Designing a nanobody against a Gemmatimonadota DUF3006 domain-containing protein

Target sequence: MKILREGDRGCALAPERGRVEIVYEYRTVELERPKATVSNVLVGVDTETGEVLAVPAQSTPKLKAAREAKKRR

Starting nanobody: DVQLVESGGGLVQAGGSLRVSCAASGRTFSDYAIGWFRQAPGKEREFVAAITWSDGSTYYADSVKGRFTISRDSAKNTVYLQMNSLKPEDTAVYYCAAQFQVGGAVGVEEEAYYYWGQGTQVTVSS

Numbering runs sequentially along each chain, without an antibody scheme. All structures and outcomes were computed, not measured.

The site combined the target's Gly10–Ala14 strand, its largely hydrophobic Val52–Pro56 loop, and a helical stretch from Ala57 to Arg67. The binder's CDR3 supplied most contacts: Val106, Val108 and Glu111 made backbone hydrogen bonds with target Leu13, Cys11 and Ala57, respectively, while Phe100 and Tyr114 lay against the helix. Binder Asp1 and Asp31 formed salt bridges with target Lys64 and Arg67. This design served as the first lead.

1. After G107M+A112F+Y113W, the binder was predicted to bind far more loosely. Its Gly107 and Ala112 had only grazed the target, whereas Met107 reached target Ala12, Ala14, Leu53 and Ala54, and Phe112 reached a patch including Ile22 and Tyr24. Binder Trp113 remained peripheral. However, binder Val108 lost its backbone bond to target Cys11, which may have outweighed the added packing.

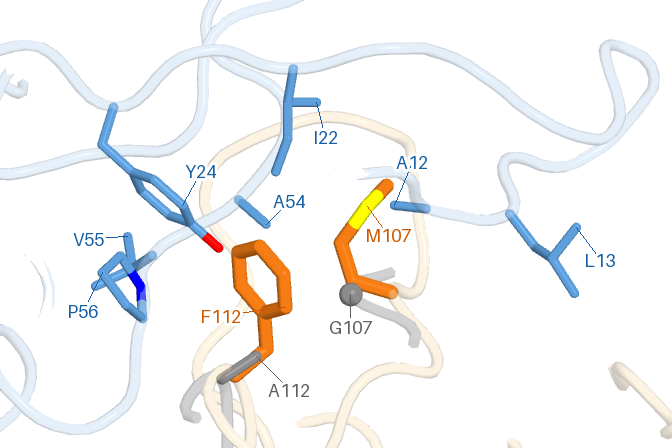
A112F and G107M near target Ala12, Ile22, Tyr24 and Ala54, with old side chains gray, new ones orange and target residues blue. Only one of the repeated predictions is pictured each time, with dashes for its possible hydrogen bonds; the text counts only contacts that most of the models share.

2. Next came D31N+Y32V+V106A. Predicted affinity: much worsened. Neutral Asn31 in the binder gave up the salt bridge to target Arg67, Val32 made no lasting contact, and Tyr115 lost its hydrogen bond to target Lys64. Binder Ala106 kept its backbone bond, so a weaker hold on the helix was one possible cause.

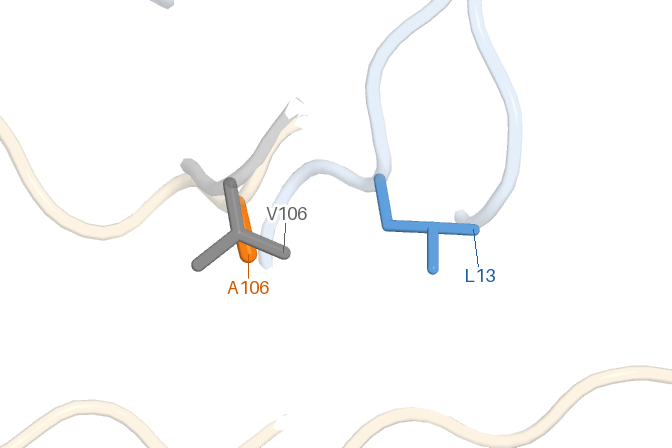
V106A beside target Leu13.

3. In a word, the prediction for A105I+V108L was worse. Binder Ala105 had sat against target Ala14 and Leu53; the bulkier isoleucine lay along Val52–Val55 instead. Binder Leu108 retained target Leu13 but lost both packing and hydrogen bonding with Cys11, suggesting that the loop had been displaced from the strand.

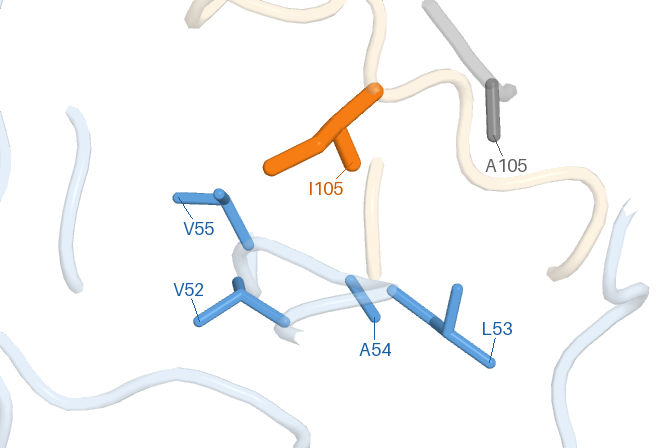
A105I near target Val52–Val55, with the old binder laid onto the new pose.

4. V102F+A105V+E111F weakened predicted binding. Binder Phe102 added target Val52, Val105 kept alanine's partners, and Phe111 added target Tyr24 while preserving its backbone bond. These gains did not explain the decline.

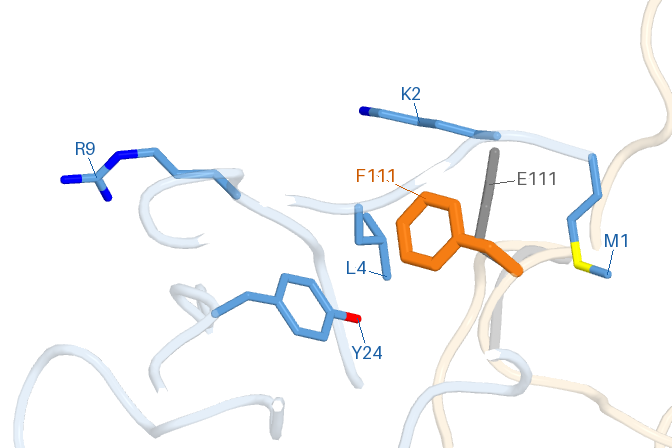
E111F among target Lys2, Leu4 and Tyr24.

5. The Y59D+F100D+V106A candidate was expected to associate less readily than the current lead. Binder Asp59 and Asp100 formed salt bridges with target Arg19 and Arg67, while Asp31 switched from target Arg67 to Arg33 and Ala106 kept its backbone bond. The new charge pairs perhaps could not replace the phenylalanine's hydrophobic packing against target Leu31, Thr60 and Leu63.

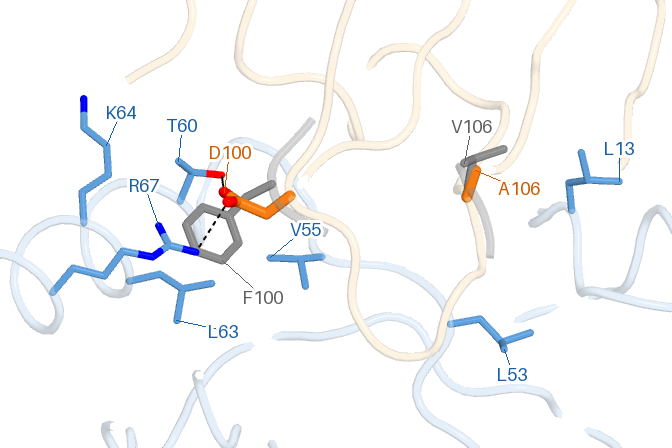
F100D and V106A with target Leu13, Thr60, Leu63 and Arg67.

6. After S57R+G103S+V108L, the model indicated tighter binding. Binder Arg57 reached target Pro15, where serine had made no lasting contact. Binder Ser103 packed against target Leu53 and hydrogen-bonded to its backbone, a natural role for a small hydroxyl side chain. Binder Leu108 kept the bond to target Cys11 this time and added Ala12 and Arg19. No single mutation could be credited, and all three passed into the new lead.

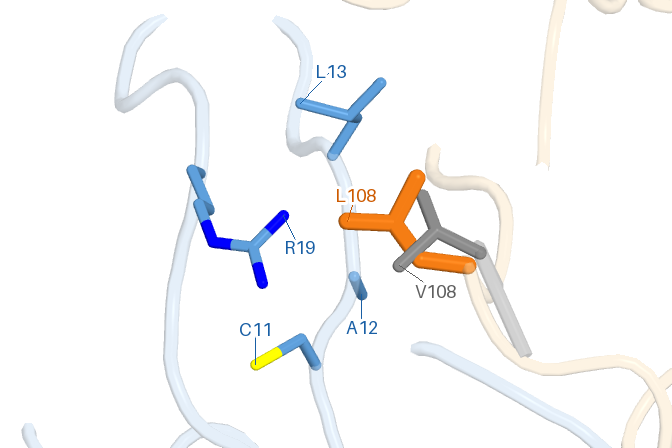
V108L beside target Cys11, Ala12, Leu13 and Arg19.

7. Y59K+F100W+Y115R followed. Computed affinity: much worsened. Binder Lys59 still touched target Leu13, but Trp100 traded target Leu31 for Lys64 and Arg67, and Arg115 lost tyrosine's bond to Lys64. Binder Ser103 also left target Leu53. The larger ring may have fitted poorly, and arginine may have been repelled by the basic helix.

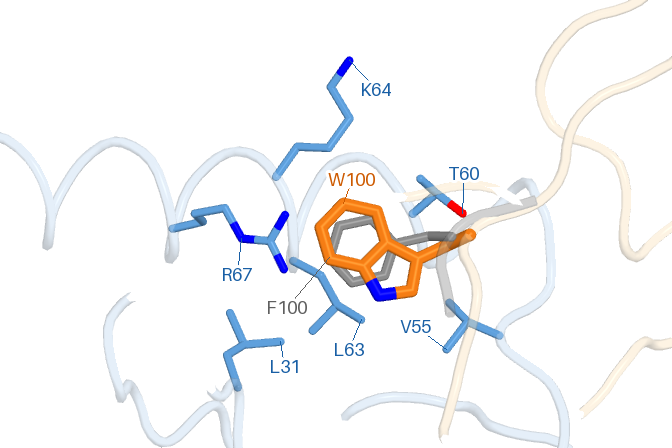
F100W among target Leu31, Thr60, Leu63, Lys64 and Arg67.

8. The prediction for A105P+Y113D was far worse. No reliable bound arrangement emerged, so contacts could not be compared. Binder Ala105 had fitted against target Ala14 and Leu53, while Tyr113 only brushed target Ala57. Proline's restricted backbone or the loss of the aromatic ring might have disturbed CDR3.

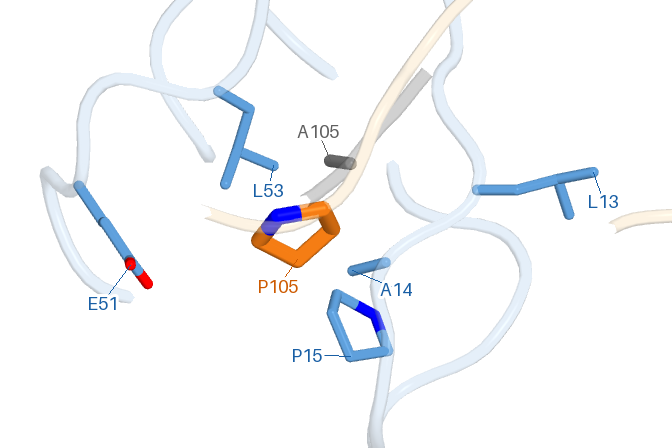
A105P near target Ala14 and Leu53, with the variant laid onto the earlier design's pose.

9. R27W+V106M reduced predicted affinity. Binder position 27 stayed clear of the target with either residue. Binder Met106 kept its backbone bond and added packing on target Leu13, but Phe47 lost that same leucine and Ser103 lost its bond to target Leu53. The longer side chain may have displaced useful contacts.

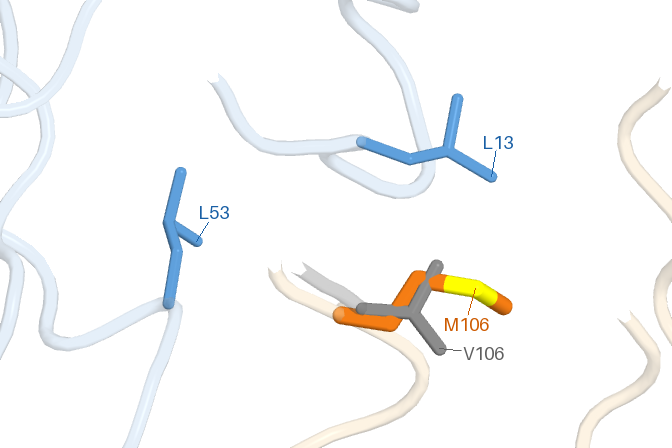
V106M near target Leu13 and Leu53.

10. The Y113L+Y114F candidate was expected to associate far less readily than the current lead. It could not be placed on the target with confidence. Binder Tyr114 had covered target Ala57, Thr60 and Pro61, so its hydroxyl might have mattered; alternatively, Tyr113 might have supported the loop's shape.

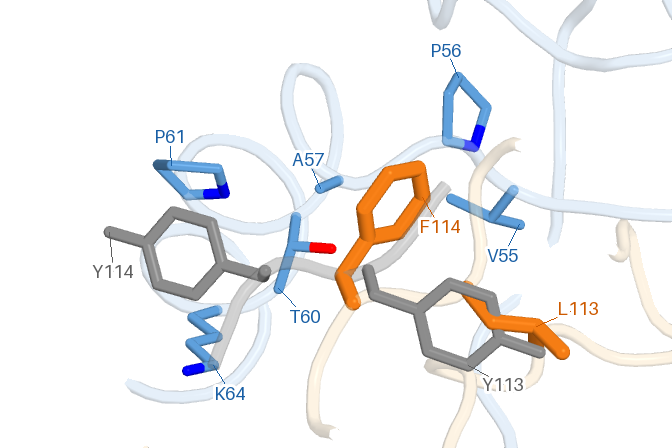
Y114F and Y113L near target Ala57, Thr60 and Pro61.

11. After L108V+A112F, the binder was predicted to bind more tightly. Its restored Val108 gave up target Arg19 but kept the Cys11 bond. Where binder Ala112 had made only glancing contact, phenylalanine packed against target Ile22, Tyr24, Ala54 and Val55, plausibly filling a hydrophobic hollow. Candidate 1 had also carried Phe112, but with different companions and without the Cys11 bond. Both mutations entered the current lead.

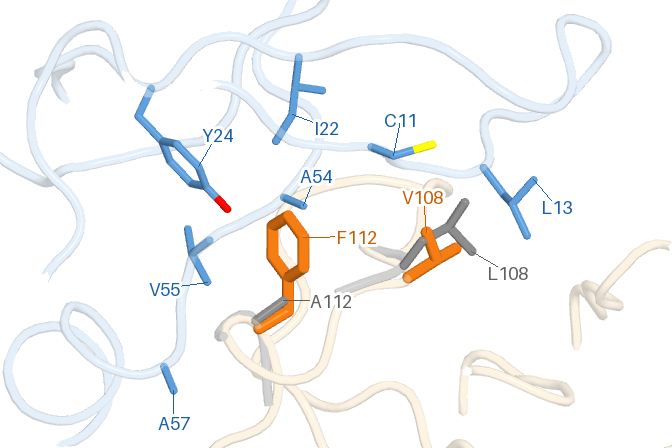
L108V and A112F with target Cys11, Leu13, Ile22, Tyr24 and Val55.

12. Then came G104S+A105I+Y113R. Modelled affinity: much worsened. The binder shifted, with Ile105 again lying along target Val52–Val55, Ser104 making only slight contact and Arg113 none that lasted. Binder Ser103 lost its bond to target Leu53. Together with candidate 3, this suggested that isoleucine at 105 disturbed the loop's seating.

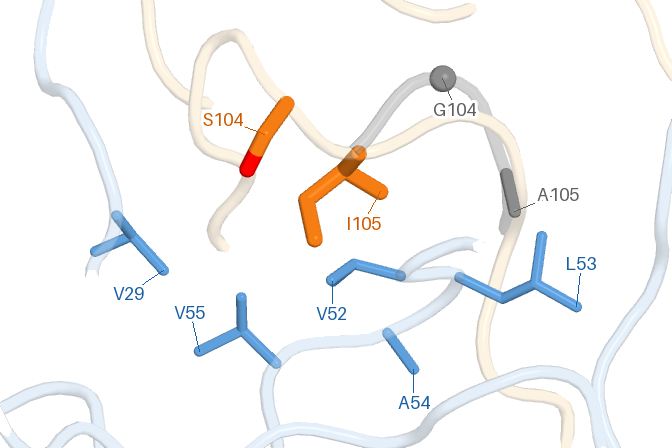
A105I and G104S near target Val29 and Val52–Val55, with the old binder laid onto the new pose.

13. For F100H+V102I+E111V, the one-word prediction was worse. Binder His100 hydrogen-bonded to target Arg67 but lost Leu31, as aspartate and tryptophan had. Binder Ile102 added target Val52, and Val111 added target Lys2 while keeping its backbone bond. The Val108 bond to target Cys11 also disappeared, so either loss could have contributed.

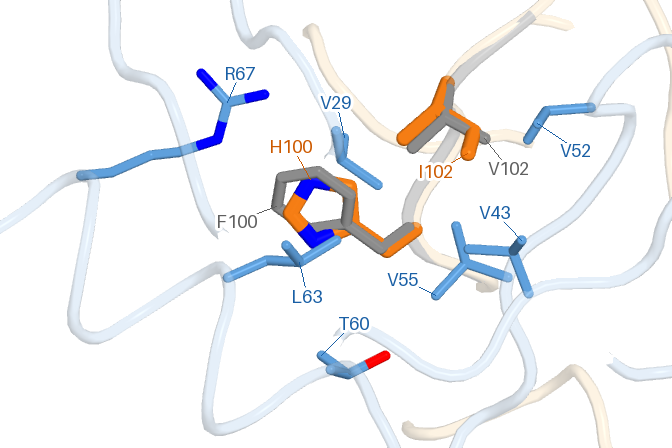
V102I and F100H near target Val52, Val55, Thr60, Leu63 and Arg67.

14. D31S+G104I left predicted binding about the same. Binder Ser31 replaced the salt bridge to target Arg67 with a hydrogen bond, and Ile104 packed against target Pro15, which glycine had only skimmed. Either both changes mattered little or they offset each other. Neither was carried forward.

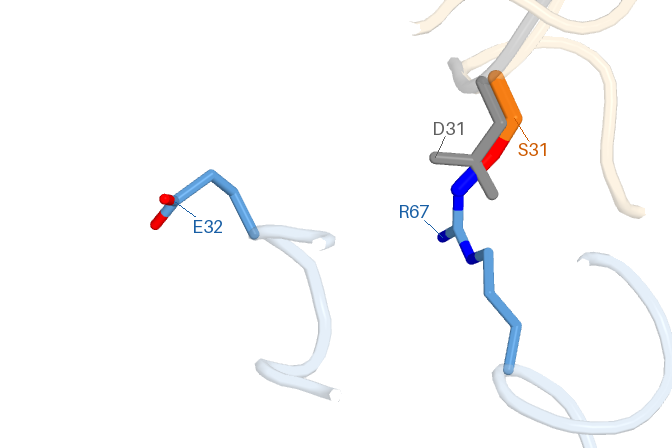
D31S near target Glu32 and Arg67.

15. The D31Y+Y59G+G107F candidate was expected to associate far less readily than the current lead. Binder Tyr31 exchanged the salt bridge for packing on target Arg33 and Arg67 and a bond to the Arg33 backbone. Binder Gly59 nearly abandoned target Leu13. Binder Phe107 reached target Ala12, Leu53 and Ala54, but the neighbouring Val108 lost its Cys11 bond, as in candidate 1, suggesting crowding.

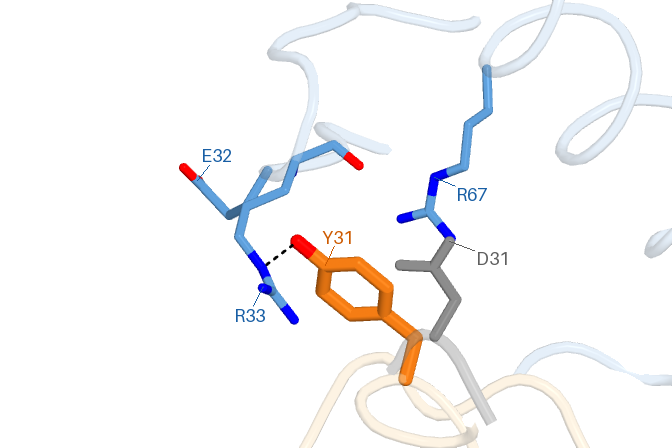
D31Y beside target Glu32, Arg33 and Arg67.

16. After G107M+E109T+Y114F, predicted binding was far looser. Binder Phe114 kept tyrosine's packing partners, but Thr109 lost glutamate's contacts with target Gly10 and Cys11. Binder Met107 packed against target Ala12, Leu53 and Ala54, and again the Val108 bond to Cys11 vanished. Every enlargement at 107 had coincided with this loss, implying that glycine let the backbones approach closely.

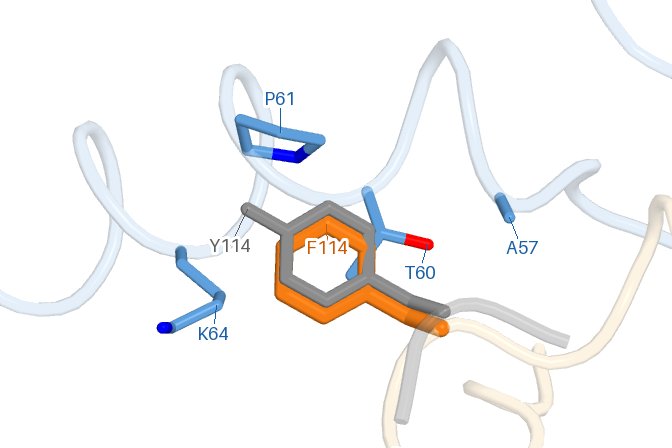
Y114F against target Ala57, Thr60, Pro61 and Lys64.

17. S103R+F112A was evaluated. Predicted affinity: much worsened. Binder Arg103 still touched target Leu53 and added Glu51, but bonded to the backbone of Val52 instead of Leu53. Binder Ala112 vacated the patch around target Ile22 and Tyr24, and Val102 lost target Ala54 and Val55. This was consistent with a role for both Ser103 and Phe112, without separating them.

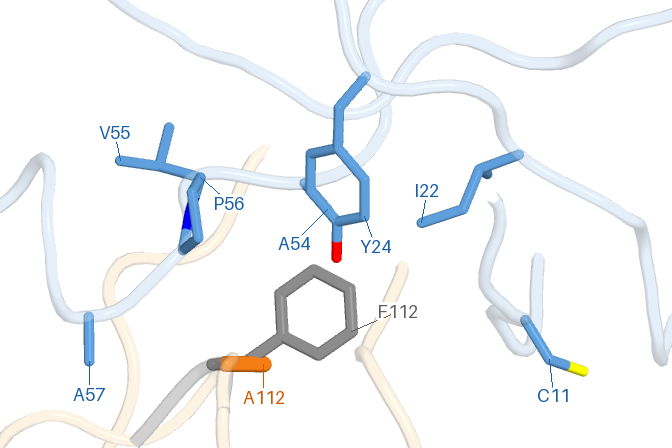
F112A near target Ile22, Tyr24, Ala54 and Val55.

The best design overall was candidate 11, which differed from the start by S57R+G103S+A112F. It had a confidently modelled interface and far better predicted binding than the starting nanobody.

Final sequence: DVQLVESGGGLVQAGGSLRVSCAASGRTFSDYAIGWFRQAPGKEREFVAAITWSDGRTYYADSVKGRFTISRDSAKNTVYLQMNSLKPEDTAVYYCAAQFQVSGAVGVEEEFYYYWGQGTQVTVSS

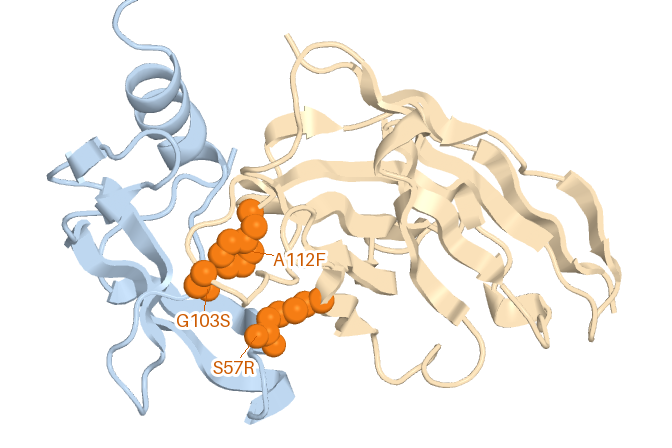
The final complex, with the target pale blue, the binder pale orange and side chains that differ from the start shown as orange spheres.

Because mutations always came in groups, individual preferences remained inferences. The predictions favored a CDR3 held close to the target's strand, with binder Val106 and Val108 bonded to the backbones of target Leu13 and Cys11, glycine between them, and Glu109 alongside. They favored small binder residues near target Leu53, namely Ser103 and Ala105, and phenylalanines on the hydrophobic patches: Phe100 against target Leu31 and Leu63, and Phe112 against target Ile22 and Tyr24. Binder Arg57 and Tyr59 covered target Pro15 and Leu13, Glu111 and Tyr114 held the start of the helix, and Asp1, Tyr115 and Asp or Ser at 31 gave polar partners to target Lys64 and Arg67.

The predictions disfavored candidates that enlarged binder positions 105 or 107, replaced Phe100, or replaced Tyr113 despite its slight contact. Added packing repeatedly failed to raise predicted affinity when an existing hydrogen bond to the target's backbone was lost.